User: What surface of the target, an HTH rpiR-type domain-containing protein from Erysipelotrichaceae, does this 89-residue minibinder cover?
Target sequence: MYLVERFVSLYQISPDSTNGKIAFELFMFFRTKSFPNVKEFCRLASISRTSLHRFVSESGFFNGKDLIHSLEDDLKRNEMALPKNS
Starting binder: SDDDEDSPEDKRKVLRRLKRILSRRIARILKKHGKDDMNERDRFKIERLQHISDLISRFLDKTEEDDFTEHQDNVYEMVVFLVEYYLPP

Backbone model:
Amino acid sequence: MYLVERFVSLYQISPDSTNGKIAFELFMFFRTKSFPNVKEFCRLASISRTSLHRFVSESGFFNGKDLIHSLEDDLKRNEMALPKNS
Amino acid sequence: SDDDEDSPEDKRKVLRRLKRILSRRIARILKKHGKDDMNERDRFKIERLQHISDLISRFLDKTEEDDFTEHQDNVYEMVVFLVEYYLPP
């Protein structure tokens, strides 16, 4: 399952859980194509570093920076593959 | 439109149309390739389109009620964004 689609699934299943909240906030930044650093993300999402670390680990990433880079790479590949608006 | 907000049934109609569009795109990619001739890029594209289609099905199954909760409205917006992200106009 791809990372962004997984965030939607997690939110749909458990919107009030810590993981659901993290998934929702990551999706919102993905939608705006602008990611805060890990410290600022935790502040904006009102979560602890420990909760984010657990989420990141469970998602198969070494750290939050690697997870964010994966999302940024998805955005970059998708924009390069798309024709520009006329 | 004349309505201040879309009804849940209008949103369900949108999602059913998007699911049909996704199915047509998947079929077109499959028809382009022979059974054993699909490149990795197109395989990943089919998998992503299928995942979105599954998200739509799950949403429609869970939201048969007339009203959407705030969380369900959020999921609706997320799914619509994903379709547009993968299938731009």

Expert: It covers a largely greasy face with charged edges. Binder helix 3 lies over target residues Val8, Tyr11, Phe24, Phe27 and Phe30, while binder helix 2 runs past the target's Tyr2, Glu5 and Ser9. The target's acidic Glu5 and Asp74 sit close together, both within reach of binder residue Arg48. The structures and the binding outcomes discussed here all come from a prediction model; none has been measured.

User: Take a variant with two mutations, Arg48Met and His71Gln. Arg48, on helix 2, packs against the target's Tyr2 and forms salt bridges with Glu5 and Asp74. His71, on helix 3, hydrogen-bonds to Tyr11 and Asp16 and packs on Tyr11 and Pro15. Would the binder bind better or worse?

Expert: Much worse, according to the prediction, so the starting design stays the running best. Met48 still packs on Tyr2 but has no salt bridges, and Gln71 keeps Asp16 while losing the hydrogen bond to Tyr11. Lost charge pairing may contribute, but the two mutations can't be separated here.

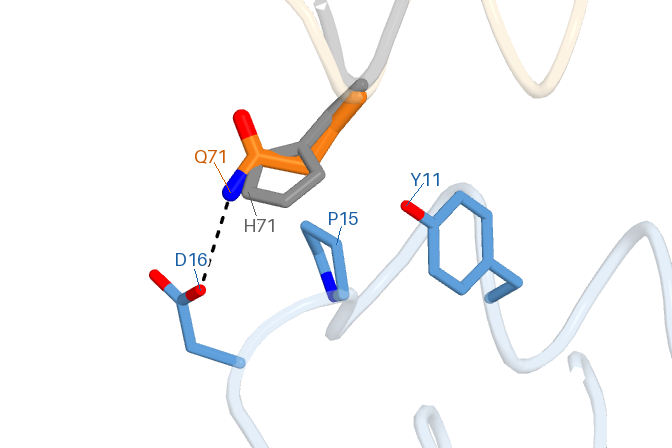
His71Gln on the binder, with the old side chain in gray, the new one in orange and target residues Tyr11, Pro15 and Asp16 in blue. In every panel, a dashed line is a polar contact in that particular model; only those that persist from model to model count as bonds in the text.

User: If Arg48Lys alone were adopted, keeping a positive charge beside Glu5 and Asp74, would it be worth keeping?

Expert: No, predicted binding declines, and Arg48 stays. Lys48 holds both salt bridges and adds a hydrogen bond to the backbone of Met1, but it no longer packs on Tyr2. Binder Tyr85 also loses its hydrogen bonds to Asp74. Charge alone, it seems, doesn't satisfy this position.

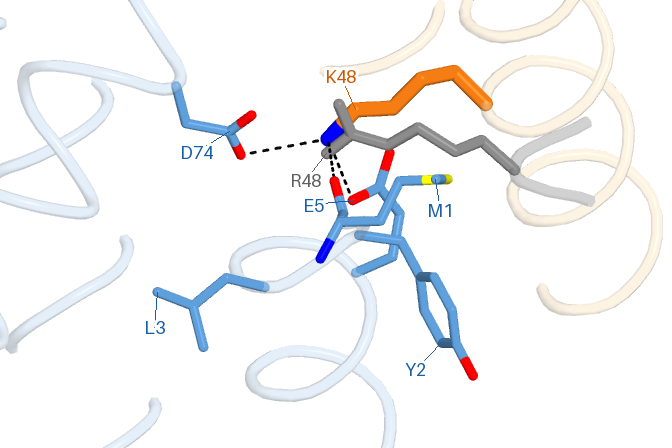
Arg48Lys on the binder, near target residues Met1, Tyr2, Leu3, Glu5 and Asp74.

User: Any binding benefit from Arg41Ser with Phe59Leu? Both old residues are on helix 2 and sit at the margin: Arg41 just reaches the target's Ala81, and Phe59 just reaches Gln12.

Expert: No benefit and no harm is predicted, so neither mutation is carried forward. Ser41 has no lasting contact, and Leu59 touches Gln12 as lightly as Phe59 did. Side chains that contribute little contact probably have little to lose.

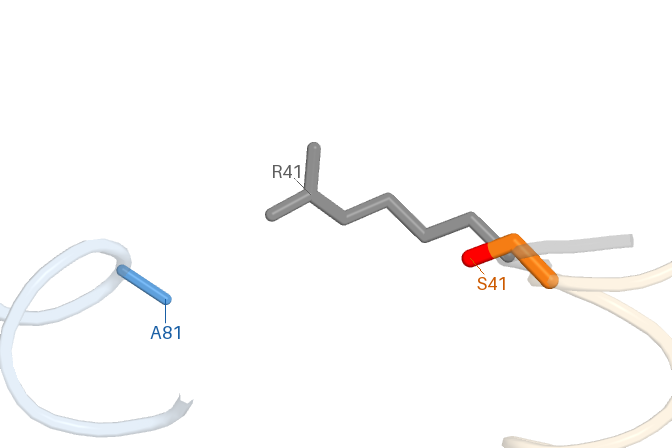
Arg41Ser on the binder, near target residue Ala81.

User: Does pairing Arg48Tyr with Phe81Met make a better or a worse binder? Arg48 has the contacts already described; Phe81, on helix 3, packs on the target's Phe27, Phe30 and Arg31.

Expert: A much worse one, by prediction, and the running best is unchanged. The model no longer settles on a reliable placement for the binder, so there are no new contacts to interpret. Losing an aromatic ring at 81 might matter, but the pair can't be split.

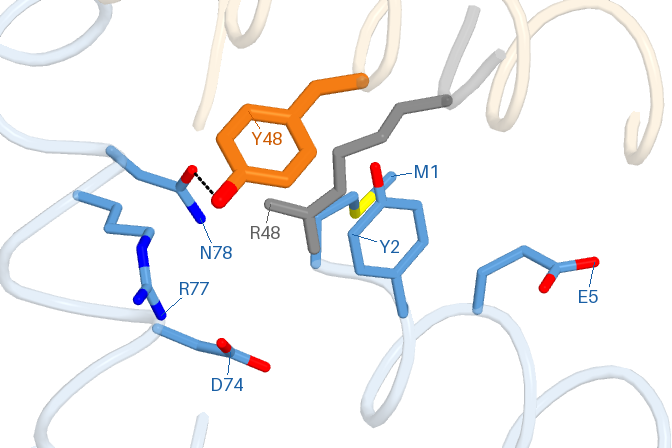
Arg48Tyr on the binder, near target residues Met1, Tyr2, Glu5, Asp74, Arg77 and Asn78.

User: Would you expect Phe44Arg plus His51Trp to help the binder engage the target? On helix 2, Phe44 packs on Tyr2, and His51 packs on Met1, Tyr2 and Glu5.

Expert: No, predicted engagement seems unaffected, and the starting design remains the running best. The binder shifts in its modelled position. Arg44 finds no stable partner, while Trp51 packs on Glu5 and Val8. Trp51's new packing may offset what is lost around Tyr2, though the contacts don't prove it.

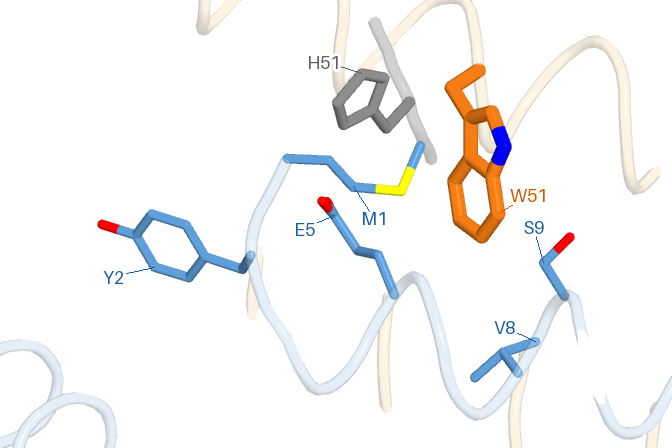
His51Trp on the binder, near target residues Met1, Tyr2, Glu5, Val8 and Ser9.

User: Back to position 48. With Arg48Ile, which trades the charged side chain for a branched greasy one, would the binder bind better or worse?

Expert: Worse, the model suggests, so Arg48 is retained. Ile48 packs on Tyr2 but has nothing to pair with Glu5 or Asp74, and Tyr85 again loses its hydrogen bonds to Asp74. A small greasy side chain probably gives too little packing to repay the lost charge pairing.

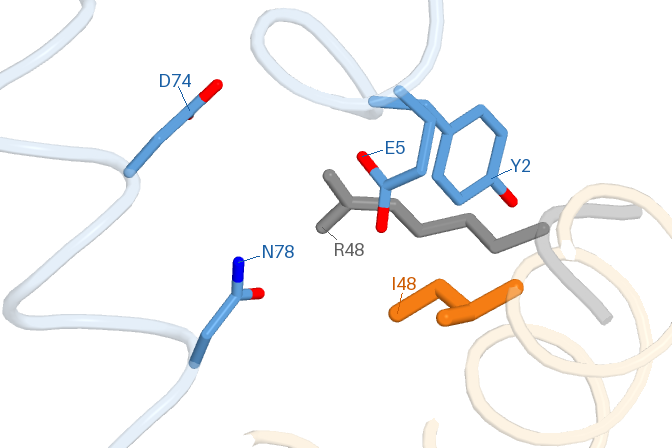
Arg48Ile on the binder, near target residues Tyr2, Glu5, Asp74 and Asn78.

User: If His51Trp were adopted by itself, without a change at 44, would it be worth keeping? His51 packs on Met1, Tyr2 and Glu5.

Expert: Not especially; predicted binding barely changes, and His51 stays. Trp51 again packs on Glu5 and Val8. Nearby, Glu47 loses its contacts with Tyr2, while Phe44 gains packing on Ala81. Gains and losses appear to balance.

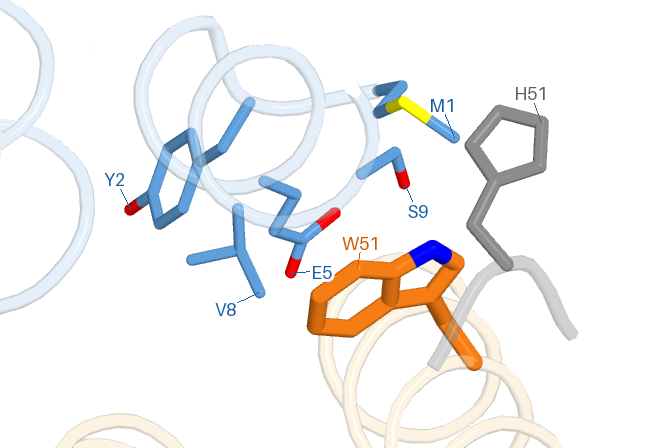
His51Trp as a single mutation on the binder, near target residues Met1, Tyr2, Glu5, Val8 and Ser9.

User: Any benefit from Phe44Trp, a larger aromatic ring in place of the one packing on Tyr2?

Expert: None predicted, and no harm either, so Phe44 remains in the running best. Trp44 leaves Tyr2 and packs on Arg77, Asn78 and Ala81 instead. Arg48 loses its salt bridge with Asp74, which may cancel the gain from the wider contact.

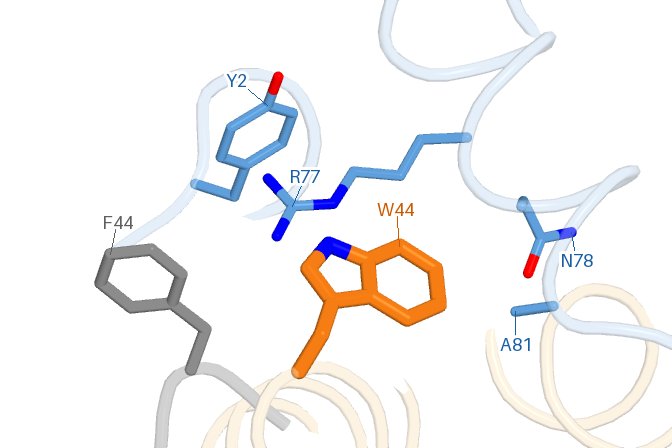
Phe44Trp on the binder, near target residues Tyr2, Arg77, Asn78 and Ala81.

User: Now the greasy center of helix 3. Met78 packs on Val8, Tyr11, Phe24 and Phe27, and Leu82 on Val4 and Phe27. Do Met78Val and Leu82Ile together give a better or a worse binder?

Expert: A much worse binder is predicted, and neither mutation is kept. The model finds no dependable placement, so individual contacts can't be read. Both replacements are greasy but differently shaped, which suggests that fit matters here as well as greasiness.

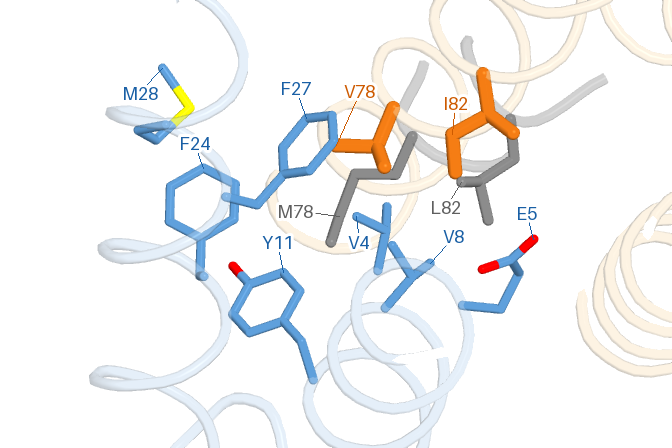
Met78Val and Leu82Ile on the binder, near target residues Val4, Glu5, Val8, Tyr11, Phe24, Phe27 and Met28.

User: Would Met78Ile with Leu82Gln help the binder engage the target, given the same starting contacts?

Expert: No, it should hinder engagement badly, by prediction, and Met78 and Leu82 stay. Once more there is no trustworthy placement. A polar Gln facing Val4 and Phe27 is a plausible problem, but Ile78 changed at the same time, so the blame can't be assigned.

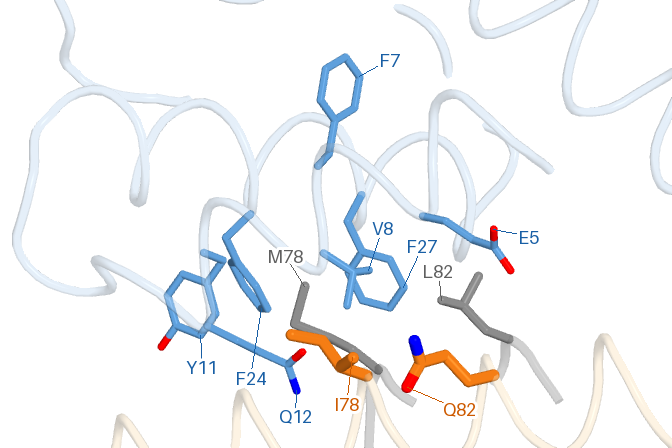
Met78Ile and Leu82Gln on the binder, near target residues Glu5, Phe7, Val8, Tyr11, Gln12, Phe24 and Phe27.

User: What about Phe44Glu, putting an acid where Phe44 packs on Tyr2? Better or worse?

Expert: Better, the model predicts, so Glu44 is carried forward in a new running best. Glu44 still packs on Tyr2 and adds a salt bridge with the target's Arg77. The opposite charge is the likely advantage; Arg and Trp at this position offered no such pairing.

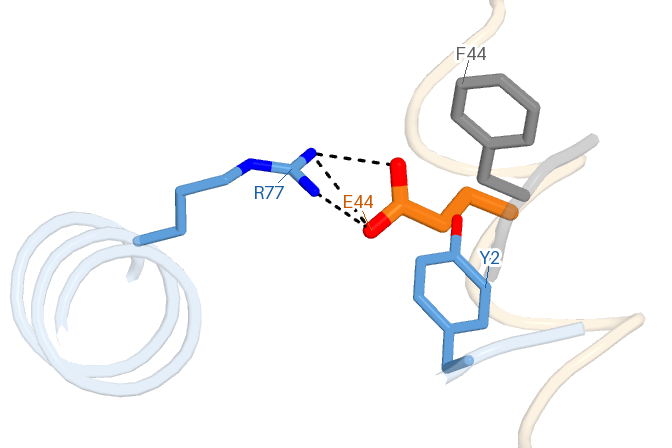
Phe44Glu on the binder, near target residues Tyr2 and Arg77.

User: With Glu44 in place, would Arg48Phe be worth keeping? It gives up the salt bridges to Glu5 and Asp74 for a large aromatic ring.

Expert: Yes, predicted binding improves, and Phe48 joins Glu44 in the running best. The binder shifts, and Phe48 packs on Tyr2, Val4 and Glu5. A large aromatic side chain probably earns more from this broader packing than Ile48 could, enough to outweigh the lost charge pairs.

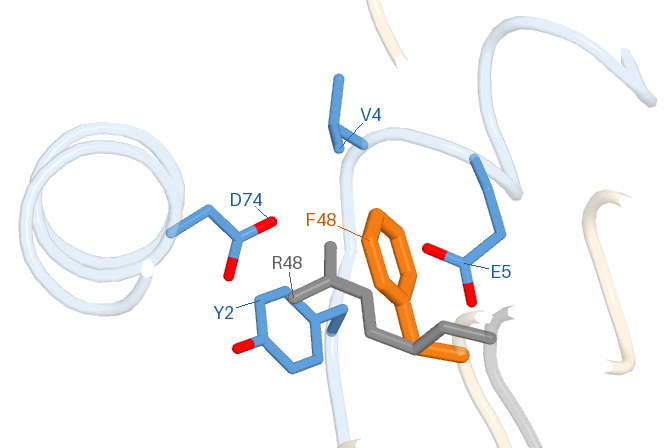
Arg48Phe on the binder, near target residues Tyr2, Val4, Glu5 and Asp74.

User: Any benefit from adding Lys45Gln and Phe59Leu? Lys45 only grazes Tyr2, and Phe59 only grazes Gln12.

Expert: Yes, a predicted benefit, and both mutations enter the running best. Gln45 hydrogen-bonds to Glu79 and packs on Met80, whereas Leu59 still only brushes Gln12. The new contacts at 45 are the likelier source, but Gln45 wasn't tested alone.

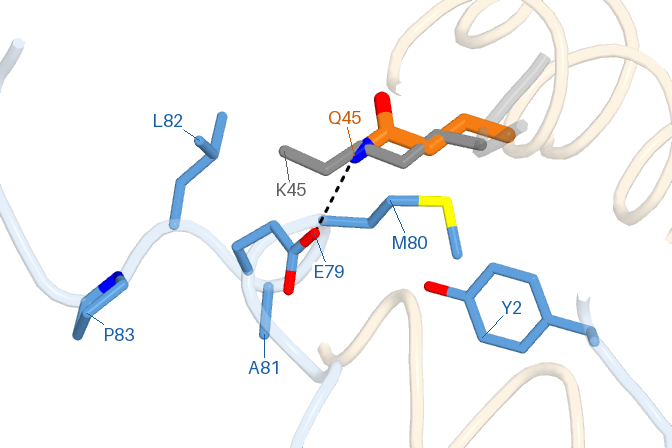
Lys45Gln on the binder, near target residues Tyr2, Glu79, Met80, Ala81, Leu82 and Pro83.

User: Does Phe48Arg, restoring the original residue in this new setting, make a better or a worse binder? Phe48 now packs on Tyr2, Val4, Glu5 and Met80.

Expert: A much worse one is predicted, so Phe48 stays. Arg48 regains salt bridges with Glu5 and Asp74 and packs on Leu3 and Glu5, but it loses Tyr2, Val4 and Met80. It also lies near the target's Arg77, where like charges should repel.

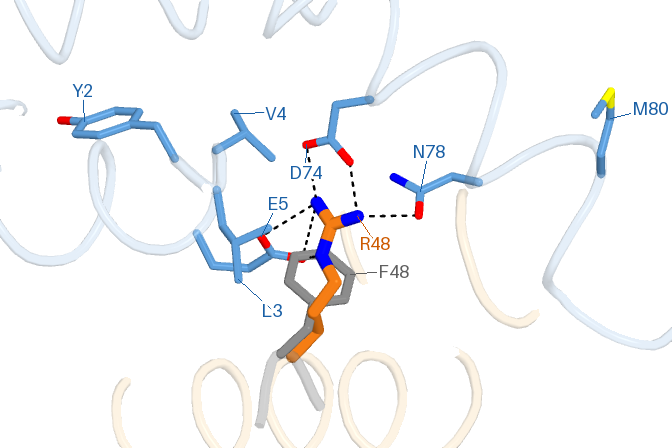
Phe48Arg on the binder, near target residues Tyr2, Leu3, Val4, Glu5, Asp74, Asn78 and Met80.

User: Would you expect Val75Thr to help? Val75, on helix 3, packs on Tyr11 and Gln12.

Expert: No, it should weaken engagement considerably, by prediction, and Val75 is kept. Thr75 gains a hydrogen bond to Gln12 but no longer packs on Tyr11, and His71 loses its packing there too. A more polar side chain probably suits this greasy contact poorly.

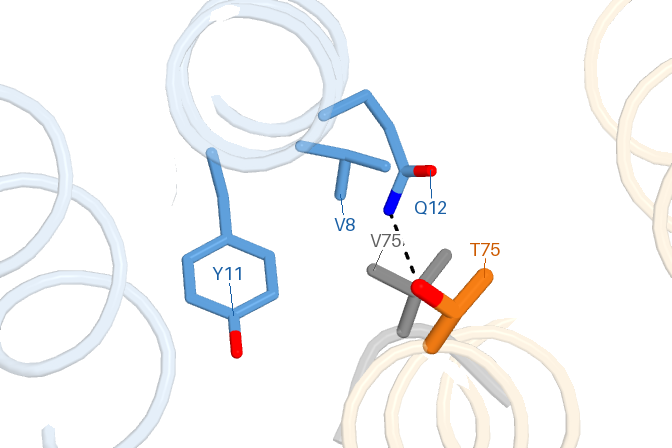
Val75Thr on the binder, near target residues Val8, Tyr11 and Gln12.

User: Leu49, on helix 2, packs on Met80. After Leu49Ile, a same-sized swap, would the binder bind better or worse?

Expert: Much worse, in the model's estimate, so Leu49 remains. Ile49 makes no stable contact with the target, and Glu44 loses its contacts with Met1. The branched shape may simply fail to reach Met80 as Leu does.

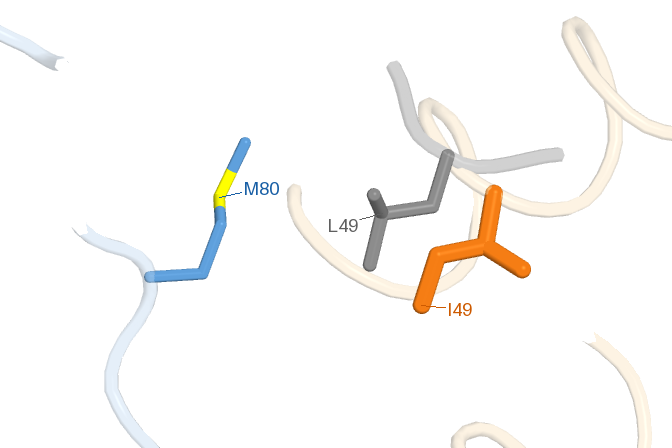
Leu49Ile on the binder, near target residue Met80.

User: If Gln50Arg and His51Asp were adopted together, would they be worth keeping? Gln50 has no steady contact, and His51 now packs only on Glu5.

Expert: Not especially; predicted binding stays about level, and neither is carried forward. Arg50 still touches nothing consistently, and Asp51 packs on Glu5 despite the like charge. Glu44 loses its salt bridge with Arg77 and Leu49 its packing on Met80, so the contacts don't explain why the result holds steady.

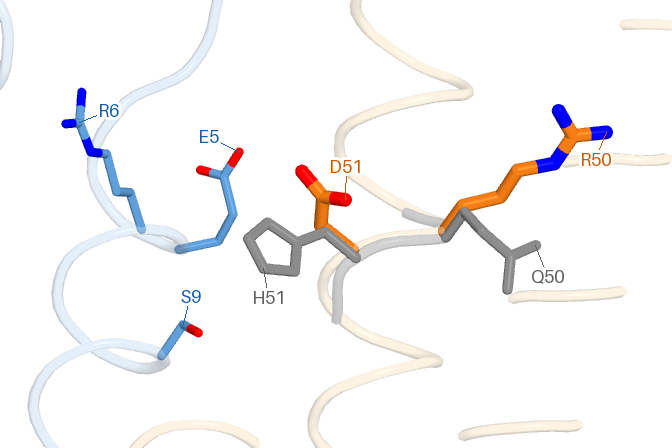
His51Asp and Gln50Arg on the binder, near target residues Glu5, Arg6 and Ser9.

User: Which design is the best overall, then?

Expert: The one carrying Phe44Glu, Lys45Gln, Arg48Phe and Phe59Leu, which is predicted to bind far better than the starting design.
Final binder: SDDDEDSPEDKRKVLRRLKRILSRRIARILKKHGKDDMNERDREQIEFLQHISDLISRLLDKTEEDDFTEHQDNVYEMVVFLVEYYLPP

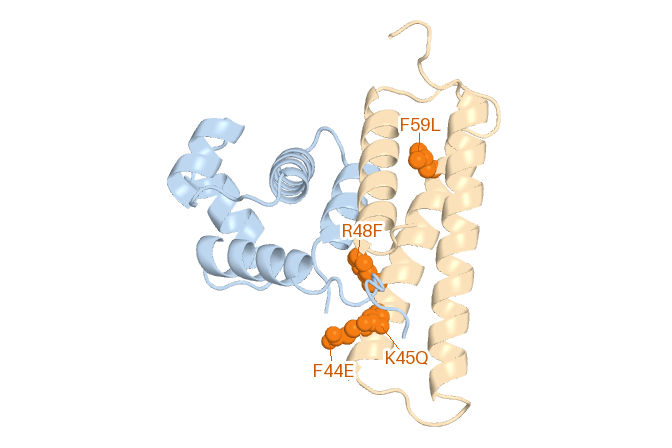
The whole final complex, with the target in pale blue, the binder in pale orange and the side chains that differ from the start as orange spheres.

User: What does this target want from a binder?

Expert: The predictions favor a greasy helix 3 laid against the target's Val8, Tyr11, Phe24 and Phe27. Met78 and Leu82 carry much of that contact, and both paired replacements failed, though neither position was tested alone. Val75 should stay greasy, since Thr was much worse. Phe81 packs on Phe27, Phe30 and Arg31 and looks worth keeping, but its only test was combined with a change at 48.

On helix 2, position 44 favors an acid that can pair with Arg77. Position 48 favors Phe, at least alongside Glu44; Lys and Ile did worse than the original Arg, and Arg did much worse once the surroundings had changed. Leu49 should keep its shape to reach Met80. Gln45 looks useful beside Glu79 and Met80, with some doubt because it arrived with Leu59. Position 51 is tolerant: Trp and Asp changed little.

What to avoid is reshaping the greasy contacts, placing a polar side chain against Tyr11 at position 75, or relying on charge alone at 48, where broad packing appears to count for more.